# A minibinder on the edge strand of a shikimate kinase

The surface covered here lies toward the C-terminus of a shikimate kinase from Chloroflexota: an exposed β-strand, the proline-containing loop leading into it, and the helix alongside. A 63-residue minibinder lies across all three. Every structure, and every gain, loss or tie described below, is computed rather than measured.

Target: MLLYLFGLPAAGKNYVGRVLAEAFGYTFYDGDLDLTPEMRDAVREERPFTDTMRDRYYAVLVERIADLRAEHPALAFCQATFKERHRRLIAAAFPDVVFVLVAADEATRLARLAGGNNPVTVAYARQIAAFFEPPTHPHHVIVNEGGRAEVVAQLADLLAWLAEG

Starting binder: MELVAELKASDDVWVKAYRIDDEIIYEIKFAGRKRSIRVGIPKELLEGLDEEDLKKLYEIFGR

This is the structural model for those sequences.
């Protein structure tokens, strides 16, 4: 099973991915580990990514996912993936992918950014959120505004639903 | 998130719609299942939550 966890910064994609690993035996992978040097510079300098930067990066991620799936049949892969074009590139490479939007409202996301040693400022987070394209295909949602128990319950529902199908 | 609509769509299906920022999230409960699921759906796919739309939901998310 490939679960692709996407959504806005500070929605908690990695938190949900870690819960999948700890409670449900998934392998968790943070796609941001493969950010290119040019993309890391853009984040530090609070510059938006270009479409060319994203195209190169998502080609790298397709290869990473393929390599990980060869060894990890239950994979939780996390990356923001702002553009529907790149979500479609992932879906074309992996037709069995399950897209999971990890969602939290802006107040929750901003509180999480303010409370950490996060290099991404509130102003930059709001700026880049404007580039997030709403999904144009059906997808699953995990609401990450509460605590671990609420995430576990939603994931249990999702995984039971997928197993019945 | 904020509950913005609730509908018993049929004898077998209940739907709650929630808003998070500018997104609508549907929580769907089917009779005979203990659990609900939460999904995002482009509104073009669900025009009135009639029986055919609910069958589409089951086909999309149940498979």
């Amino acid at each position: 099973m490939l679960l692709y966890l996407f959504g806005l910064p500070a929605a908690g994609k990695n938190y949900v991915g870690r819960v999948l690993a700890e409670a449900f035996g998934y392998t968790f992978y943070d796609g941001d580990l493969d950010l290119t040097p040019e993309m890391r510079d853009a984040v530090r300098e609070e510059r938006p990514f270009t479409d060319t930067m994203r195209d190169r990066y998502y080609a790298v991620l397709v290869e990473r996912i393929a390599d990980l799936r060869a060894e990890h049949p239950a994979l939780a892969f996390c990356q923001a993936t702002f553009k529907e074009r790149h979500r479609r590139l992932i879906a074309a490479a992996f037709p069995d992918v399950v897209f999971v939007l990890v969602a939290a409202d802006e107040a929750t996301r901003l509180a999480r950014l303010a409370g950490g040693n996060n290099p991404v400022t509130v102003a930059y987070a709001r700026q880049i959120a404007a580039f997030f394209e709403p999904p144009t295909h059906p997808h699953h949602v995990i609401v990450n505004e509460g605590g671990r128990a609420e995430v576990v319950a939603q994931l249990a529902d999702l995984l039971a639903w997928l197993a019945e199908g | 998130m904020e509950l913005v609509a609730e509908l018993k769509a049929s004898d077998d299906v209940w739907v709650k719609a929630y808003r998070i920022d500018d997104e609508i999230i549907y929580e769907i409960k089917f009779a005979g299942r203990k659990r609900s699921i939460r999904v995002g759906i482009p509104k073009e796919l669900l025009e009135g939550l009639d029986e055919e739309d609910l069958k589409k939901l089951y086909e999309i998310f149940g498979r």

Residues numbered up to 63 are the binder's, and all higher numbers are the target's. At the start, the binder's fourth strand pairs with the target through backbone hydrogen bonds from R38 to V141 and from G40 to H139. Each variant is built on and compared with the reference, meaning the best design so far.

## The paired strands

According to the model, I25L/I37K likely diminishes binding a great deal. In the reference, binder I25 rests on target V141 and I37 on W161, but the variant yields no reliable complex. Both changes remove a β-branched residue suited to a strand, and one puts a charge beside an aromatic ring, so either could be responsible.

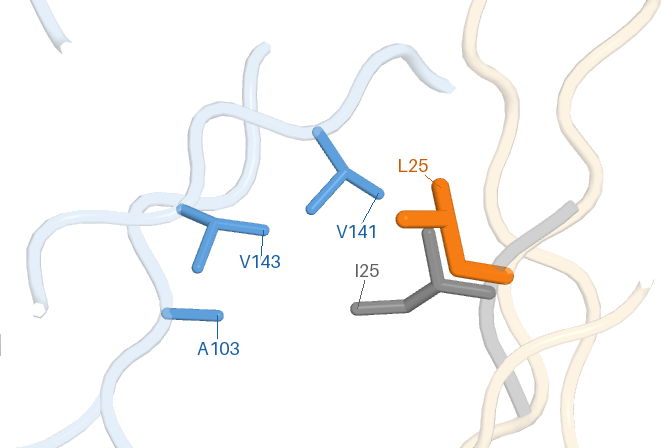
I25L near target A103, V141 and V143, with the old side chain gray, the new one orange and target residues blue. Here and below, any dashes link polar atoms that lie close in one sampled model; only those that persist from model to model count as bonds in the text.

The interface after R38N/F61L is plausibly far less stable, and the binder cannot be placed with confidence. Beyond its backbone pairing, R38 lies against V141 and hydrogen-bonds to Q154, while F61 covers target P138, H139 and H140. The shorter replacements may fail to span those surfaces.

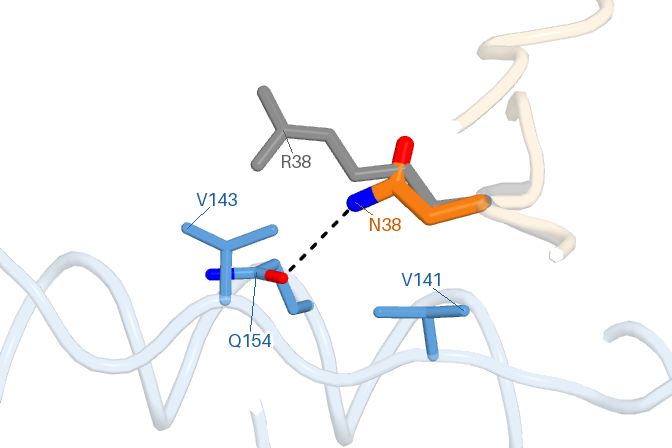
R38N with target V141, V143 and Q154.

## The binder's tail and the P138 loop

F61Y/R63Q gives a binder predicted to be looser than the reference. The tyrosine stays on P138 and H140 and hydrogen-bonds to the H139 backbone, but the phenylalanine's backbone bond to W161 is gone. Q63 only grazes G165, where the arginine packed, and R38 loses its packing on V141. The new polar contact apparently does not make up for these losses.

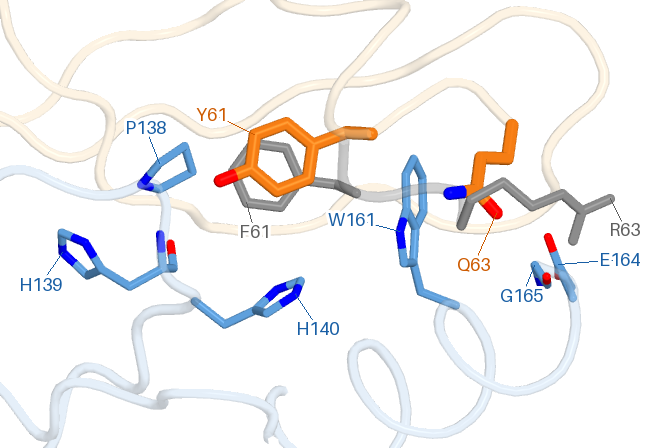
F61Y/R63Q among target P138, H139, H140, W161, E164 and G165.

With L45V/I60L, the binder is expected to bind less readily. Both original side chains touch target P138. L60 still does, but the shorter V45 no longer reaches the target consistently, which suggests that thinner hydrophobic cover on the proline ring is part of the cost.

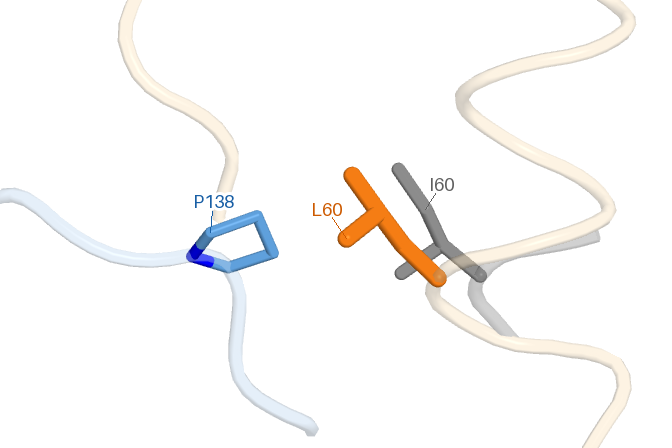
I60L beside target P138.

The computed effect of L45F/R63M on binding is unfavorable. F45 keeps the P138 contact and binder D21 gains packing on E106, whereas M63 gives up G165 and finds no other partner. The loss might come from the detached tail or from the extra bulk at 45.

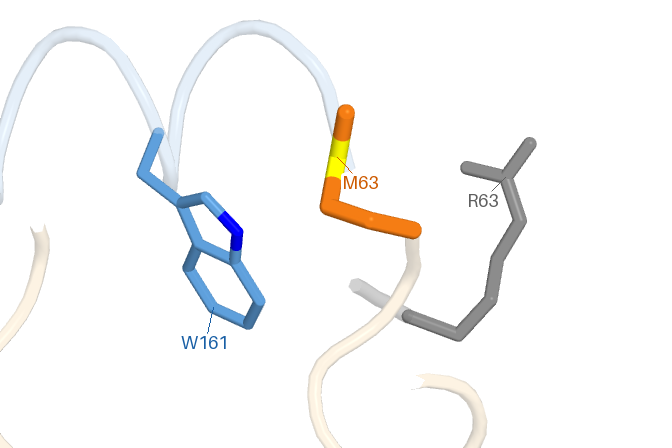
R63M near target W161, with the old binder laid onto the new pose.

## Around W161 and the flanking loops

By the model's account, I20S/F30P likely weakens binding severely, leaving no dependable pose. I20 normally sits against target D105 and V143, and F30 against W161. Serine offers little nonpolar surface, and proline removes both an aromatic ring and a strand's backbone NH, so the binder's own fold may suffer too.

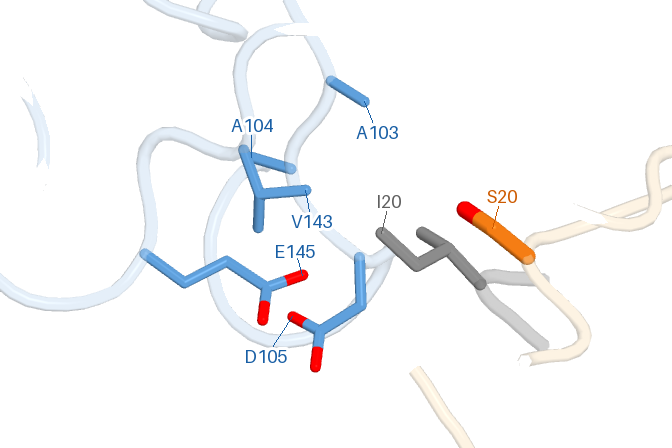
I20S with target A103, A104, D105, V143 and E145.

After R33K/V39A, the interface is plausibly much less stable, again without a credible complex. R33 lies on W161 and forms a salt bridge with E164, and V39 packs against H140. Lysine preserves the charge but lacks the flat guanidinium group, while alanine may leave a gap beside the paired strands.

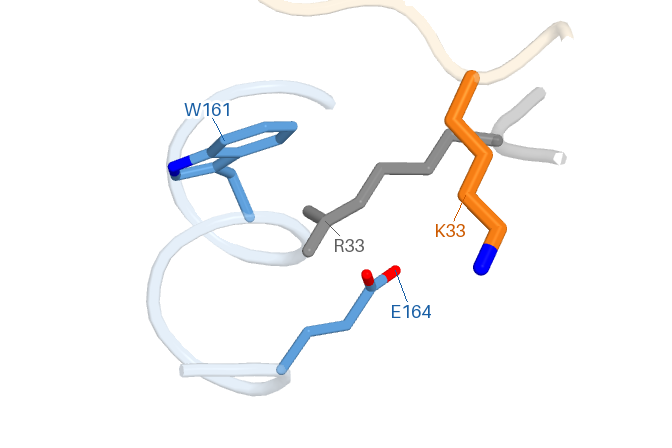
R33K near target W161 and E164, with the variant laid onto the earlier design's pose.

I41L/Y58L yields a binder predicted to be tighter, and it becomes the reference. Where I41 only brushes H139, L41 packs on P138, perhaps because its branch sits farther from the backbone. Neither residue at 58 contacts the target steadily here, though that change could act through the binder's helix.

Elsewhere, R35 trades its salt bridge with D157 for one with E164, the S36 backbone bonds to D157, and D21 packs on E106. R33 leaves W161, and R38 loses its bond to Q154. With so much readjustment, neither change can take sole credit.

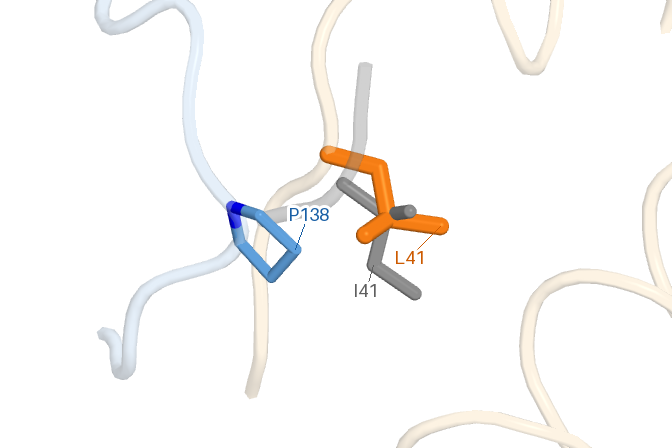
I41L beside target P138.

Carrying R35Y/R63Q, the binder is expected to bind far less readily and has no convincing placement. In the new reference, R35 lies along D157 and A160 and pairs with E164, while R63 packs on W161 and bonds to its backbone. Removing two positive charges near this acidic helix is a plausible cause.

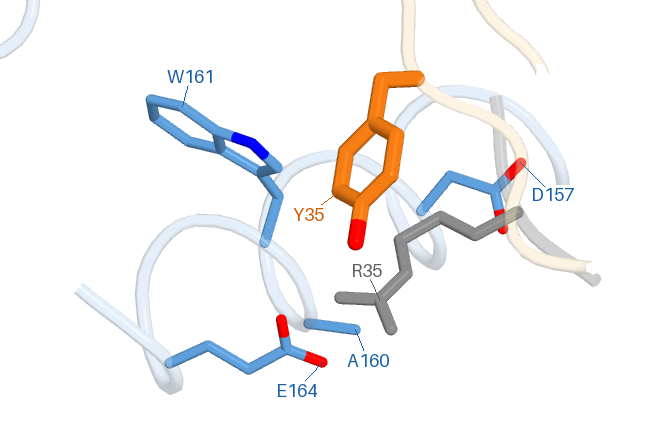
R35Y near target D157, A160, W161 and E164, with the variant laid onto the earlier design's pose.

For P42N/F61M, the predicted effect on binding is strongly unfavorable, and no trustworthy pose emerges. P42 rests on target T136 and H137, and F61 on P138, H140 and W161. Exchanging two rings for flexible side chains may sacrifice both shape complementarity and loop rigidity.

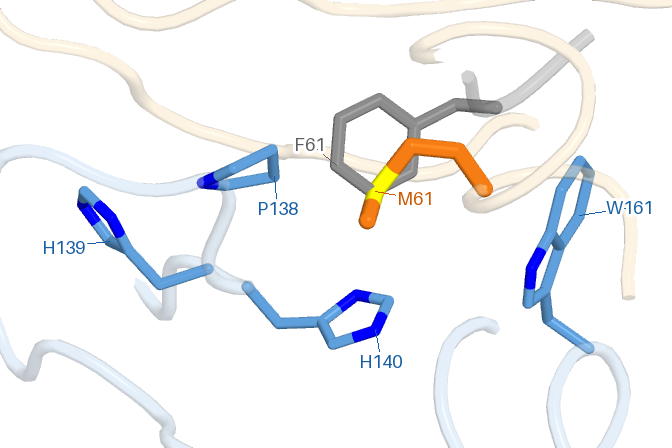
F61M with target P138, H139, H140 and W161.

The model indicates that R33K/I37T likely reduces binding sharply, with the complex left ill-defined. By now R33 contributes only its salt bridge to E164, while I37 still packs on W161. Threonine keeps the β-branch but is smaller and more polar, perhaps a poor partner for the indole. The lysine may also contribute.

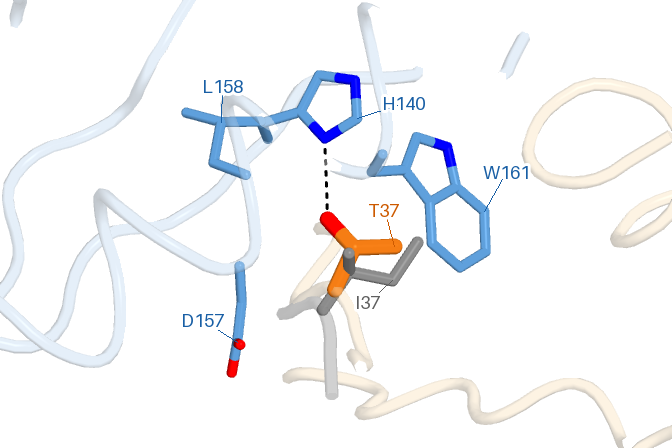
I37T with target H140, D157, L158 and W161.

With E23L/F30Y, the interface is plausibly about as stable as before, and the reference stays. E23 skims target L101, F132, P134 and P135, and leucine likewise only skims L101 and P134. Y30 touches W161 more lightly than F30 does, and P42 loses H137. These contacts may matter little, or the two changes may offset each other.

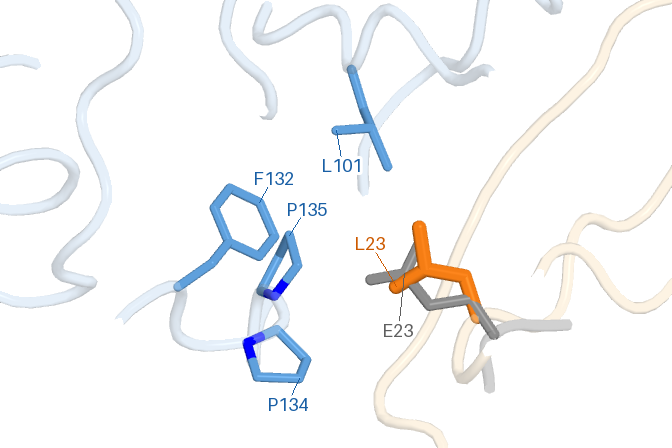
E23L near target L101, F132, P134 and P135.

## The binder's helix and the rim of the site

E59R/I60R produces a binder computed to be tighter, and both changes are carried forward. Position 59, previously without a steady partner, now hydrogen-bonds to the backbone of the target's terminal G165. R60 gives up the isoleucine's packing on P138 and holds nothing else.

Meanwhile E23 settles on P134, I37 adds H140 and E51 reaches W161, as P42 leaves T136 and H137 and S36 releases D157. The gain may reflect this reseating, or added positive charge near the target's acidic C-terminus.

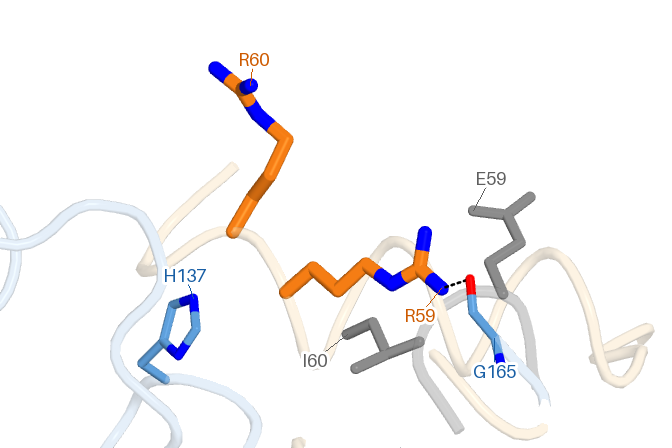
E59R/I60R with target H137 and G165, the old binder laid onto the new pose.

Given I37T/L45N, the binder is predicted to bind much less readily. T37 keeps W161 but loses H140, and N45 loses even the leucine's light touch on P138. E23 also slips off P134. R38 regains its bond to Q154 and P42 returns to H137, but these seem poor compensation for making two hydrophobic positions polar.

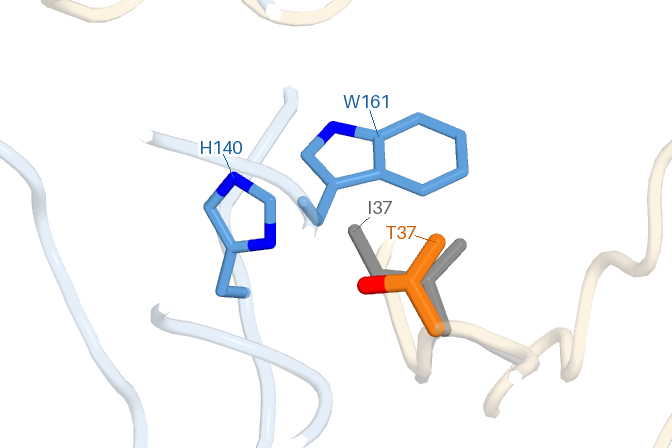
I37T beside target H140 and W161.

The modelled effect of A5D/F61Y on binding is favorable, making this the new reference. Position 5 has no steady target contact before or after. In the outgoing reference, F61 has already moved to a different site, against R87, A91, F99 and H137. The tyrosine keeps all but A91, adds E84, P135 and H139, and hydrogen-bonds to E84.

An acidic partner for the hydroxyl could explain why F61Y fares differently than it did alongside R63Q, when it sat on P138 and H140. The accompanying change also differs, however, so the tyrosine's share remains an inference.

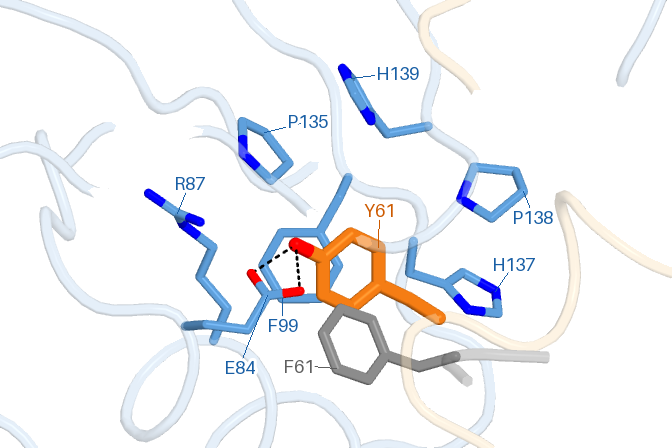
F61Y among target E84, R87, F99, P135, H137, P138 and H139.

In the model, L57R/L58H likely impairs binding greatly. Both leucines face the target in this reference, L57 on P138 and L58 on P138, H139, H140 and W161. R57 still touches P138, and H58 keeps the loop contacts and bonds to the H139 backbone, but loses W161. Polar groups probably pay a desolvation cost here that the hydrogen bond does not recover.

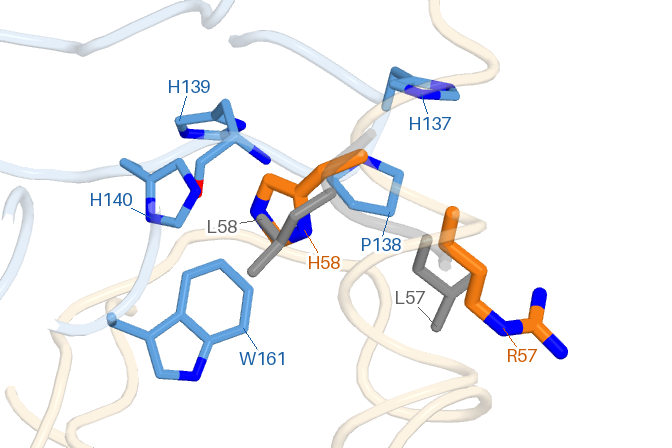
L57R/L58H with target H137, P138, H139, H140 and W161.

Following I20L/L41V, the interface is plausibly far less stable. L20 keeps D105 but trades V143 for A103 and A104, while V41 still touches P138. R35, back on D157 in the reference, switches to E164, and E51 leaves W161. These modest shifts do not readily explain so large a drop.

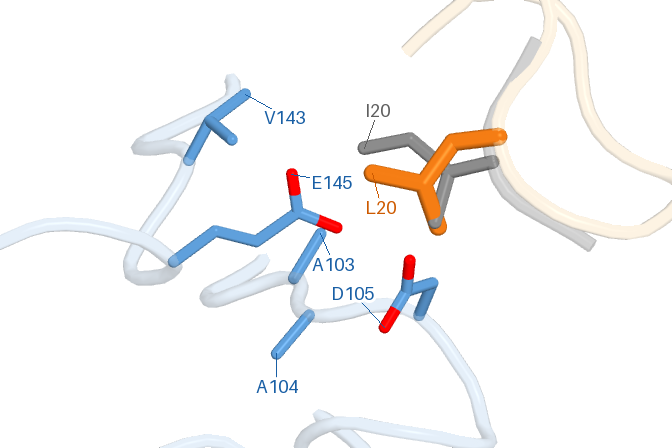
I20L with target A103, A104, D105, V143 and E145.

## What this surface wants

The best design is the A5D/F61Y variant, which also carries I41L/Y58L and E59R/I60R. Its predicted binding is far better than the starting binder's, and its interface is modelled with confidence.

Final binder: MELVDELKASDDVWVKAYRIDDEIIYEIKFAGRKRSIRVGLPKELLEGLDEEDLKKLLRRYGR

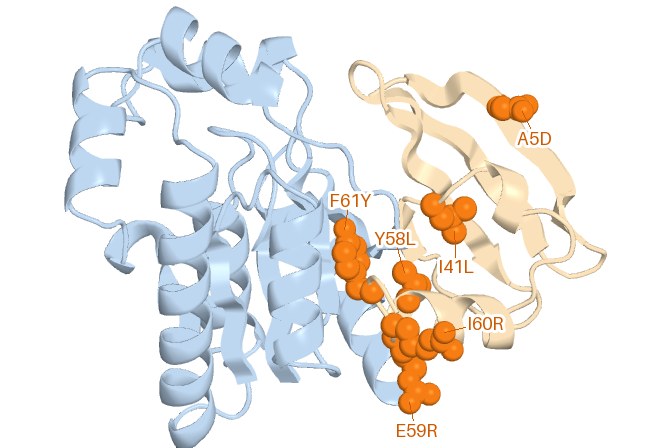
The final complex, with the target pale blue, the binder pale orange and side chains that differ from the start as orange spheres.

Because the changes come in pairs, preferences at single positions are inferred. The predictions favor keeping the backbone pairing of binder R38 and G40 with target V141 and H139, flanked by isoleucines: I20 on V143, I25 on V141, and I37 on H140 and W161. They also favor hydrophobic cover for P138 and W161, with leucines 41, 45, 57 and P42 on the proline, L54 and F30 on the tryptophan, and L58 bridging both.

At the rim, the modelled interface favors complementary polar groups: binder R33 and R35 facing E164 and D157, and D21 facing R109. Arginines at 59 and 60 do well together, and tyrosine suits position 61 when its ring lies against R87 and F99 with its hydroxyl near E84.

The predictions argue against polar residues at 37, 45, 57 and 58, proline in the strand at 30, and nonaromatic residues at 61. Even conservative swaps such as I20L, L41V and R33K appear only in variants predicted to bind much worse, so side-chain shape deserves as much care here as chemical class.